The surface of cgi121 covered by this nanobody is mostly helical. One helix offers a tyrosine and an isoleucine among many charged side chains, and another, near the C-terminus, offers leucines, alanines and a serine. The largely nonpolar N-terminal loop also forms part of the site. The target is a subunit of the EKC/KEOPS complex of Schizosaccharomyces pombe.

Target sequence: MILPLFPETQVHVFVYENVSNCAAIHEQLISQNPIYDYAFLDAATILYKKQVYSAIIRALEDRRDEQMKTKTIHSEVILSLSPKTEISSAFRQFSMTKKSKNIVVVKIDSKLTEEEEFERLDKLVEGNRVEFSDEELQKLIDFKVLKKNYKLDPSTLENPLASILSSIALRGYS

Starting nanobody: QVQLVESGGGLVQAGGSLRLSCAASGRTFSSYAMAWFRRAPGKEREFVAAISWRGGSTFYTDSVKGRFTISRDHAKNTVSLQMNSLRPEDTAVYYCAAEPGYSLFPTASEYDYWGQGTRVTVSA

Backbone model:
Amino acid sequence: MILPLFPETQVHVFVYENVSNCAAIHEQLISQNPIYDYAFLDAATILYKKQVYSAIIRALEDRRDEQMKTKTIHSEVILSLSPKTEISSAFRQFSMTKKSKNIVVVKIDSKLTEEEEFERLDKLVEGNRVEFSDEELQKLIDFKVLKKNYKLDPSTLENPLASILSSIALRGYS
Amino acid sequence: QVQLVESGGGLVQAGGSLRLSCAASGRTFSSYAMAWFRRAPGKEREFVAAISWRGGSTFYTDSVKGRFTISRDHAKNTVSLQMNSLRPEDTAVYYCAAEPGYSLFPTASEYDYWGQGTRVTVSA
Repeated sequence: MILPLFPETQVHVFVYENVSNCAAIHEQLISQNPIYDYAFLDAATILYKKQVYSAIIRALEDRRDEQMKTKTIHSEVILSLSPKTEISSAFRQFSMTKKSKNIVVVKIDSKLTEEEEFERLDKLVEGNRVEFSDEELQKLIDFKVLKKNYKLDPSTLENPLASILSSIALRGYS
Repeated sequence: QVQLVESGGGLVQAGGSLRLSCAASGRTFSSYAMAWFRRAPGKEREFVAAISWRGGSTFYTDSVKGRFTISRDHAKNTVSLQMNSLRPEDTAVYYCAAEPGYSLFPTASEYDYWGQGTRVTVSA
């Protein structure tokens, strides 16, 4: 995927359901194993493709402007999903955990085609790939978690996209 | 309750300049990406330019690069399009559009809020 604002930056997003090895992946992320240089998100927190792309765009803007708060672009994507400025809260709320069952995986600055990146990632993740689409994300979301993470008004829970995107955009400025 | 109101359209000769403005009422769009689209007679609406909510990211359709500049003023809750070196093919109704967040795709279906448009006519 090529984002219009960042035409030189190749981005891939993958969705896996029924992942059996999140604990093993988590250990590799803690060890900073470079083979695992992706953003691993808990799919229970992601409802929209635009939610992920907005976090990616914000992370890339902050990198370009030398305003990143974390050490890697992938960790910056995780922070960028959060309405709050505290890094530890963002990771606690949005990162894949040892108990996660479904995940969204983001690769930024890929030098590989989508198929080549998938082949590499599929060796790391024990689960079933599904399409990165609003249809598939809707099946994996936990609306209680989404409501809590973004403090959503019950009257807007049916279509909360504007509130979520505004929270991502306004972090640190409201 | 939310309204986007364009102004600044008119008749101008080729090579001239015009500045369009879009004012938001009913709410502040500080968390919104803003864009300009245009529709020439008998044609579909096309993307012209977009600006991020922070104002640090802009992009333009190729035919206007170097001639048009999008900018925003958060204090006035406005977005502007400075149009220089105008050509007859720039003749269109220009629409202001807004969407929440960082999704700066050049596709009209991505934008939730629209103004009613302001007419720009560029004479040869």

Nothing was measured at the bench, and all structures and changes in binding were computed. Residues are numbered sequentially along each chain, without an antibody numbering scheme. Each trial edited the baseline, the best nanobody up to that point, and was compared with it.

Trial 1 combined p.Ser31Gly in CDR1 with p.Phe105Tyr in CDR3. The starting nanobody could not be placed reliably on the target, so neither original residue had assignable contacts. Computed binding went down. The variant's placement was also uncertain, leaving no structural explanation.

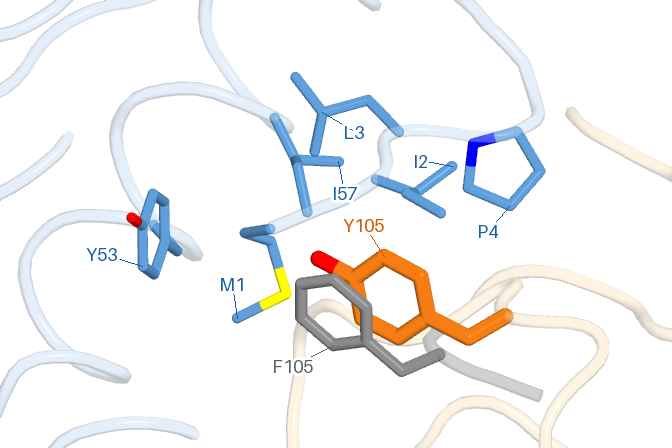
The p.Phe105Tyr edit with target Met1, Leu3, Pro4 and Tyr53, showing the old side chain in gray, the new one in orange and target residues in blue. Here and below, any dashes link polar atoms that lie close in one sampled model; only those that persist from model to model count as bonds in the text.

Trial 2 paired p.Ala33Val in CDR1 with p.Pro106Asp in CDR3, again at positions without known partners. The pair was predicted to be deleterious. No dependable binding mode emerged to show whether the added bulk, the new charge or the loss of proline's rigidity mattered.

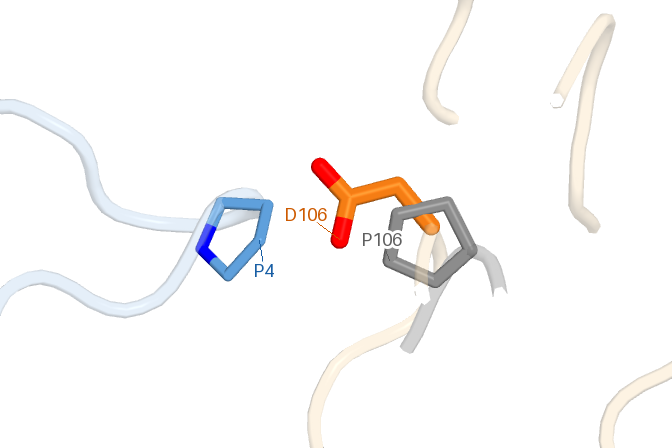
The p.Pro106Asp edit, drawn with target Pro4.

In trial 3, p.Pro106Asp was accompanied by p.Arg27Phe, which exchanged a positive CDR1 side chain for an aromatic one. Neither old residue had defined contacts. Computed binding stayed about level, and the nanobody's position remained unresolved.

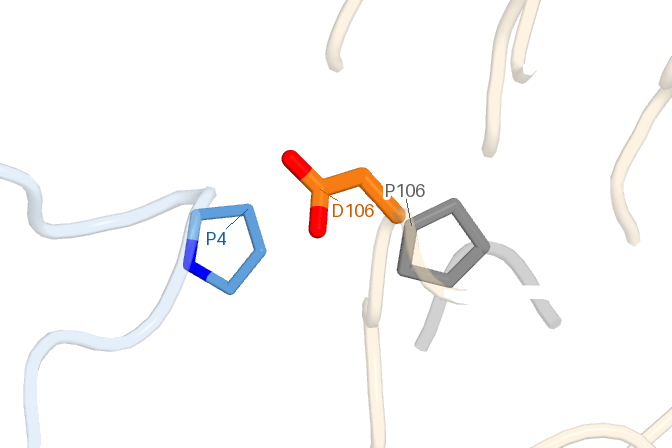
Binder position 106 and target Pro4, before and after p.Pro106Asp.

Trial 4 joined p.Pro106Asp to p.Gly56Ser in CDR2, where the glycine's contacts were likewise unknown. The combination was predicted to be neutral. The added hydroxyl could not be assigned a partner, and the starting sequence remained the baseline.

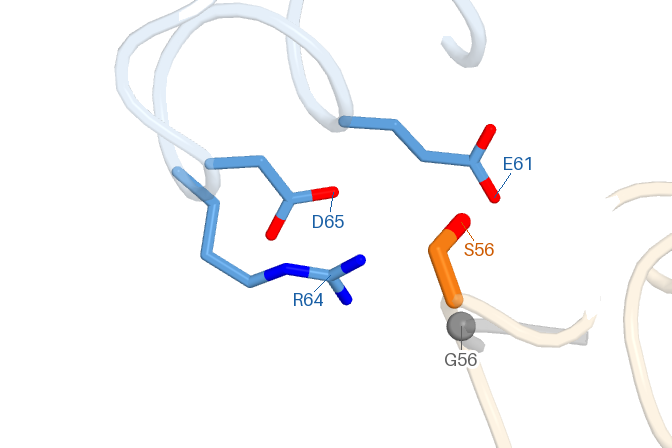
The p.Gly56Ser edit with target Glu61, Arg64 and Asp65.

Trial 5 introduced p.Ser31Gly in CDR1 and p.Ala50Thr in CDR2, replacing two small residues with no established contacts. Computed binding rose sharply, and both edits entered the baseline. The nanobody now had a credible placement, with Gly31 grazing target Leu165, Ser166, Ala169 and Leu170, and Thr50 just reaching target Leu5. Such light contacts hardly explained the gain. Glycine may have let CDR1 settle against the helix, and the branched threonine may have steadied nearby loops. However, Gly31 had also been present in trial 1, so it did not guarantee an improvement.

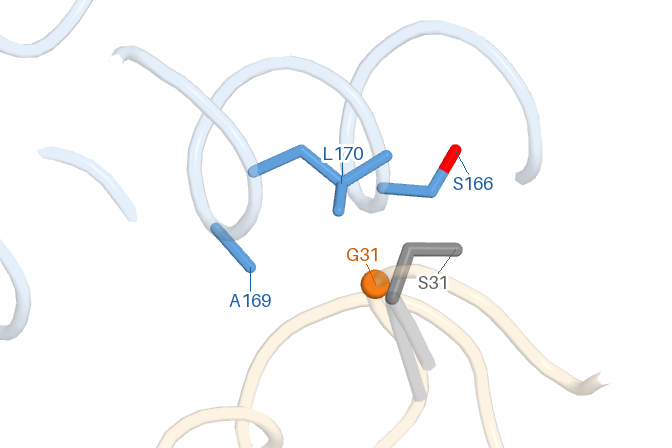
The p.Ser31Gly edit beside target Ser166, Ala169 and Leu170.

Trial 6 made the reversions p.Gly31Ser and p.Thr50Ala together with p.Ser103Ala in CDR3. Gly31 had skimmed the target's C-terminal helix, while Thr50 and Ser103 had lain at the edge of target Leu5. The set was predicted to be strongly deleterious. Ser31 formed a hydrogen bond with target Ser166 and rested against Leu170, and binder Trp53 gained contacts with target Ala169 and Tyr173. Against this, binder Ala50 had no stable partner, Ser30 lost its packing against target Leu170, and Tyr102 lost its packing against target Leu5. The new hydrogen bond apparently could not compensate for the altered seating of the loops.

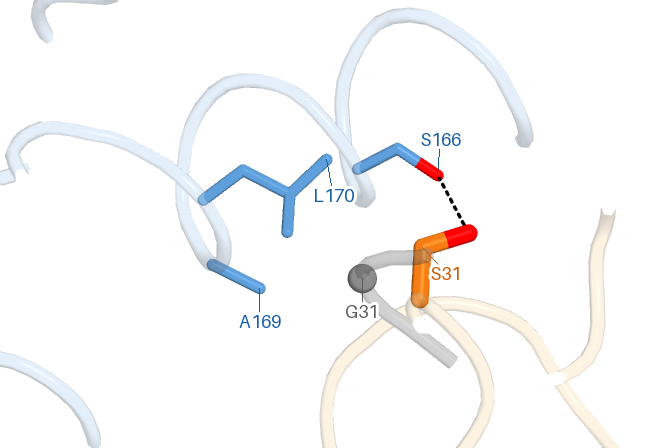
The p.Gly31Ser edit beside target Ser166, Ala169 and Leu170.

Trial 7 combined p.Thr50Ala and p.Ser103Ala, both at light contacts with target Leu5, with p.Pro106Asp, where the proline had brushed target Pro4. Computed binding fell steeply. Asp106 lay against Pro4, and binder Ser57 and Phe59 against Leu5, but binder Tyr102 again lost its hold on Leu5. Hydrogen bonds from binder Ser52 to target Glu61 and from the binder Gly56 backbone to target Arg64 also disappeared. Since Gly31 was retained, the edits shared with trial 6 were plausible causes, although neither was tested alone.

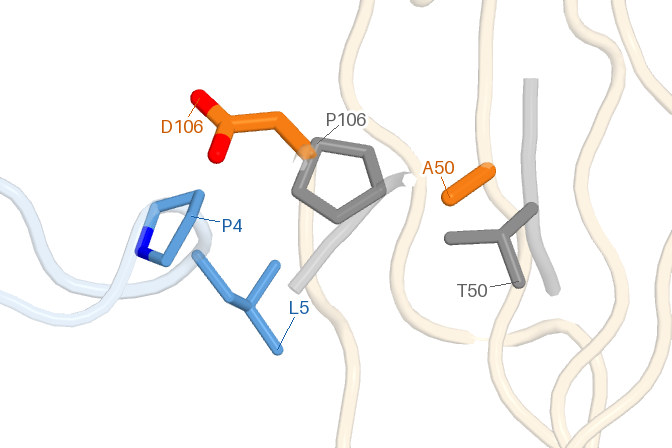
The p.Pro106Asp and p.Thr50Ala edits with target Pro4 and Leu5.

Trial 8 altered CDR3 through p.Glu99Val and p.Phe105Tyr. Glu99 had made marginal contact with target Lys50, and Phe105 had nestled among target Met1, Leu3 and Tyr53. The predicted effect was neutral, and the baseline stood. Val99 had no lasting contact, Tyr105 packed only against Met1, and binder Leu104 reached target Ile57. The gains and losses may have offset each other.

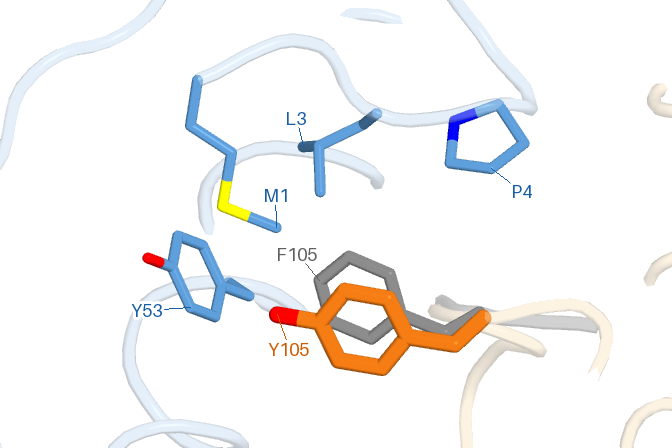
The p.Phe105Tyr edit among target Met1, Leu3, Pro4 and Tyr53.

Trial 9 brought together p.Gly56Ser and p.Ser57Ala in CDR2 and p.Leu104Ile in CDR3. The Gly56 backbone had hydrogen-bonded to target Arg64, Ser57 had bonded to target Glu61 and Arg64, and Leu104 had leaned on target Lys50 and Tyr53. The edits were predicted to be beneficial, and all were kept. Ser56 preserved the backbone bond and added hydrogen bonds to target Glu61, Arg64 and Asp65. Ala57 lay against Glu61 and bonded to it through its backbone. Ile104 added target Ile57 to the leucine's contacts, and binder Phe59 met target Leu5. A hydroxyl well placed among charged groups and a closer hydrophobic fit could both have contributed. Ser56 had brought no evident gain in trial 4, so any benefit probably depended on the surrounding sequence.

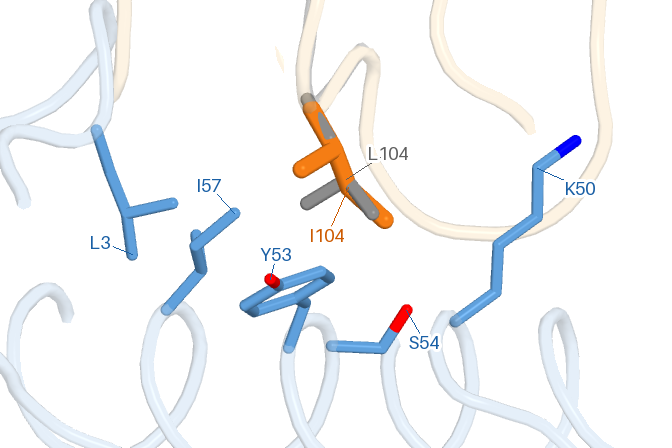
The p.Leu104Ile edit with target Lys50, Tyr53 and Ile57.

Trial 10 comprised p.Ala35Gly in CDR1, p.Thr58Ile in CDR2 and p.Phe105Tyr. Ala35 had lacked a regular partner, Thr58 had grazed target Leu5, and Phe105 had contacted target Met1, Leu3, Pro4 and Tyr53. Computed binding was essentially unchanged, and the edits were dropped. Gly35 and Ile58 remained peripheral, while Tyr105 kept only Met1 and Pro4. New packing elsewhere, including binder Trp53 against target Tyr173, may have balanced that loss.

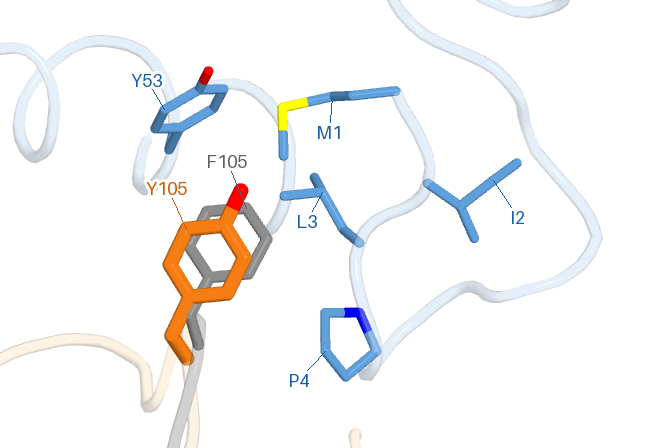
The p.Phe105Tyr edit with target Met1 through Pro4 and Tyr53.

Trial 11 repeated p.Ala35Gly, p.Thr58Ile and p.Phe105Tyr from the same baseline contacts, adding p.Ser103Ala at the fringe of target Leu5. This set was also predicted to be neutral and was not retained. Ala103 lightly touched target Leu5 and Ile57, and Tyr105 kept only target Met1. Binder Ile104 lost Ile57, whereas binder Ala57 gained target Leu5 and Phe6. The Ser103 hydroxyl thus seemed dispensable, which indirectly implicated the removal of Thr50 in trials 6 and 7.

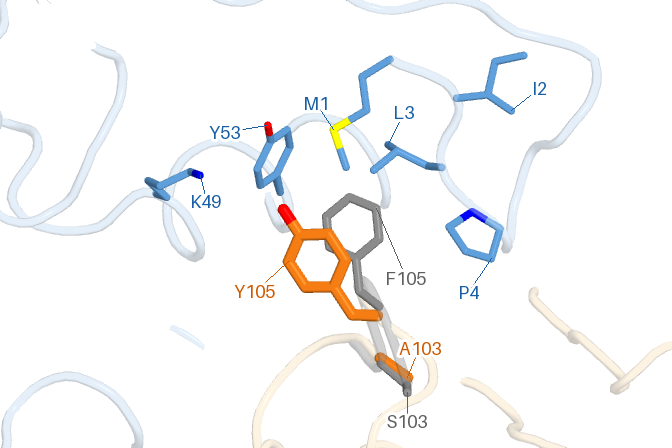
The p.Phe105Tyr and p.Ser103Ala edits with target Met1 through Pro4, Lys49 and Tyr53.

Trial 12 combined p.Ser30Lys in CDR1 with p.Glu99Thr, p.Phe105Tyr and p.Pro106Ser in CDR3. Ser30 had rested on target Leu170, and Phe105 on the target's N-terminal residues and Tyr53. Glu99 and Pro106 had only brushed target Lys50 and Pro4, respectively. Computed binding went up slightly, making this variant the baseline. Lys30 kept the Leu170 contact, Thr99 had no persistent partner, Tyr105 lay against target Met1 and Tyr53, and Ser106 packed against Pro4. Binder Trp53 gained target Tyr173, but binder Tyr32 lost its packing against target Ser166, and binder Glu110 lost its salt bridge to Lys50. The added packing may have narrowly outweighed the losses, though no single edit could be credited.

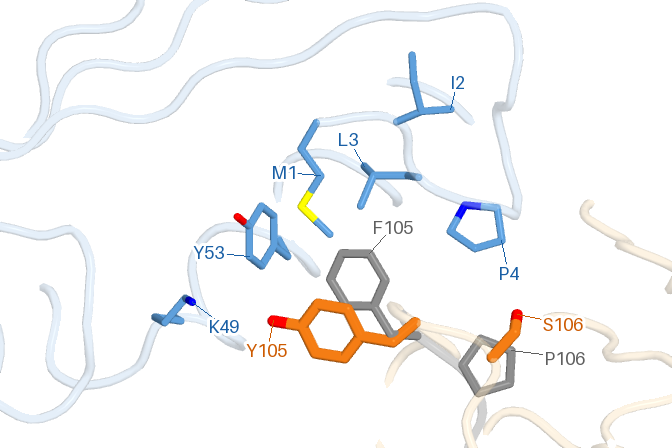
The p.Phe105Tyr and p.Pro106Ser edits with target Met1 through Pro4, Lys49 and Tyr53.

Trial 13 made one edit, p.Gly101Phe, at a CDR3 glycine that had skimmed target Leu165, Ser166 and Ala169. It was predicted to be highly deleterious. The ring packed against those residues and target Leu170, but CDR2 lost polar contacts: the salt bridge from Arg54 to target Glu61, a hydrogen bond from Ser56 to target Arg64, and the bond from the Ala57 backbone to Glu61. The bulky side chain, or the loss of glycine's backbone freedom, probably shifted the nanobody and disturbed its fit to the charged helix.

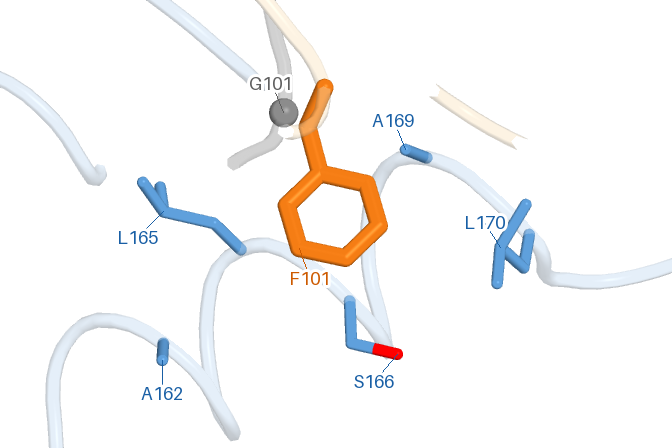
The p.Gly101Phe edit with target Ala162, Leu165, Ser166, Ala169 and Leu170.

Trial 14 consisted of p.Ala35Gly, p.Ser103Ala and, further along CDR3, p.Ser109Asp. Only Ser103 had consistently reached the target, lightly touching Leu5 and Ile57. Computed binding held about steady, and the baseline was kept. Ala103 made the same faint contacts, while Gly35 and Asp109 found no stable partners, which probably explained the tolerance. Binder Trp53 lost target Tyr173 and binder Ala57 lost its backbone bond to target Glu61, suggesting that neither interaction was essential.

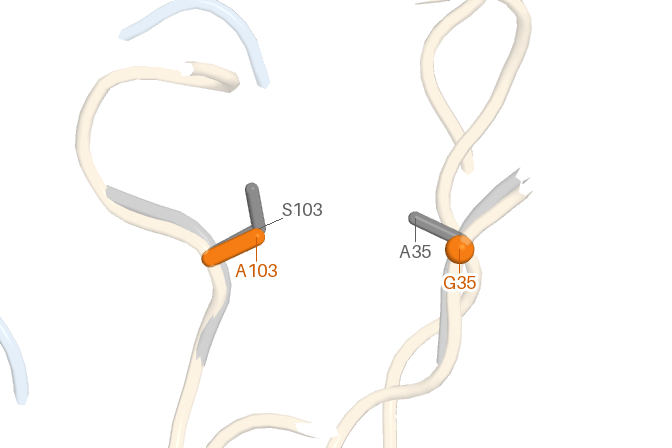
The p.Ser103Ala and p.Ala35Gly edits, with no target residue near enough to be drawn.

Trial 15 paired p.Lys30Tyr in CDR1 with p.Tyr102Glu in CDR3. Lys30 had lain on target Leu170. Tyr102 had packed against target Leu5, Ser54, Ile57, Arg58, Glu61 and Ala169 and hydrogen-bonded to Glu61. A large fall in computed binding followed. Tyr30 still met Leu170, but Glu102 kept only Ile57 and brought a negative charge close to Glu61. That target residue also lost its salt bridge with binder Arg54 and its contacts with binder Ala57. Lost aromatic packing and charge repulsion at position 102 were the likeliest causes, although a contribution from Tyr30 was not excluded.

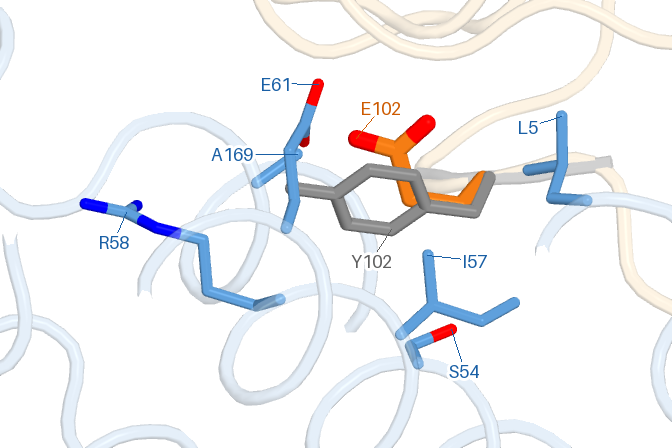
The p.Tyr102Glu edit among target Leu5, Ser54, Ile57, Arg58, Glu61 and Ala169.

The best design was that of trial 12, carrying p.Ser30Lys, p.Ser31Gly, p.Ala50Thr, p.Gly56Ser, p.Ser57Ala, p.Glu99Thr, p.Leu104Ile, p.Phe105Tyr and p.Pro106Ser. Its interface was modelled with confidence, and its predicted binding was far better than that of the starting nanobody.

Final sequence: QVQLVESGGGLVQAGGSLRLSCAASGRTFKGYAMAWFRRAPGKEREFVATISWRGSATFYTDSVKGRFTISRDHAKNTVSLQMNSLRPEDTAVYYCAATPGYSIYSTASEYDYWGQGTRVTVSA

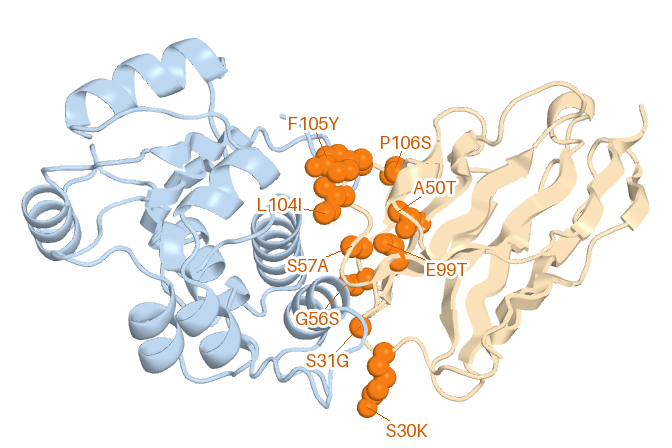
The final complex, with the target in pale blue, the binder in pale orange and side chains that differ from the start as orange spheres.

Overall, the predictions favored a binder with a tyrosine at position 102, bridging the target's N-terminal loop and both helices. Around it they favored nonpolar packing: binder Ile104 against target Tyr53 and Ile57, Phe59 against target Pro4 and Leu5, and either phenylalanine or tyrosine at 105 against target Met1. The target's charged patch of Glu61, Asp62, Arg64 and Asp65 was matched in CDR2 by the hydroxyls of Ser52 and Ser56 and the positive charge of Arg54. The target's C-terminal helix accepted packing from binder Lys30, Trp53 and Pro100, alongside glycine at 101 and Gly31 in combination with Thr50. Binder positions 35, 58, 99, 103 and 109 tolerated the substitutions tried. The predictions argued against returning position 50 to alanine, placing a bulky ring at 101, or replacing Tyr102 with an acidic side chain next to target Glu61.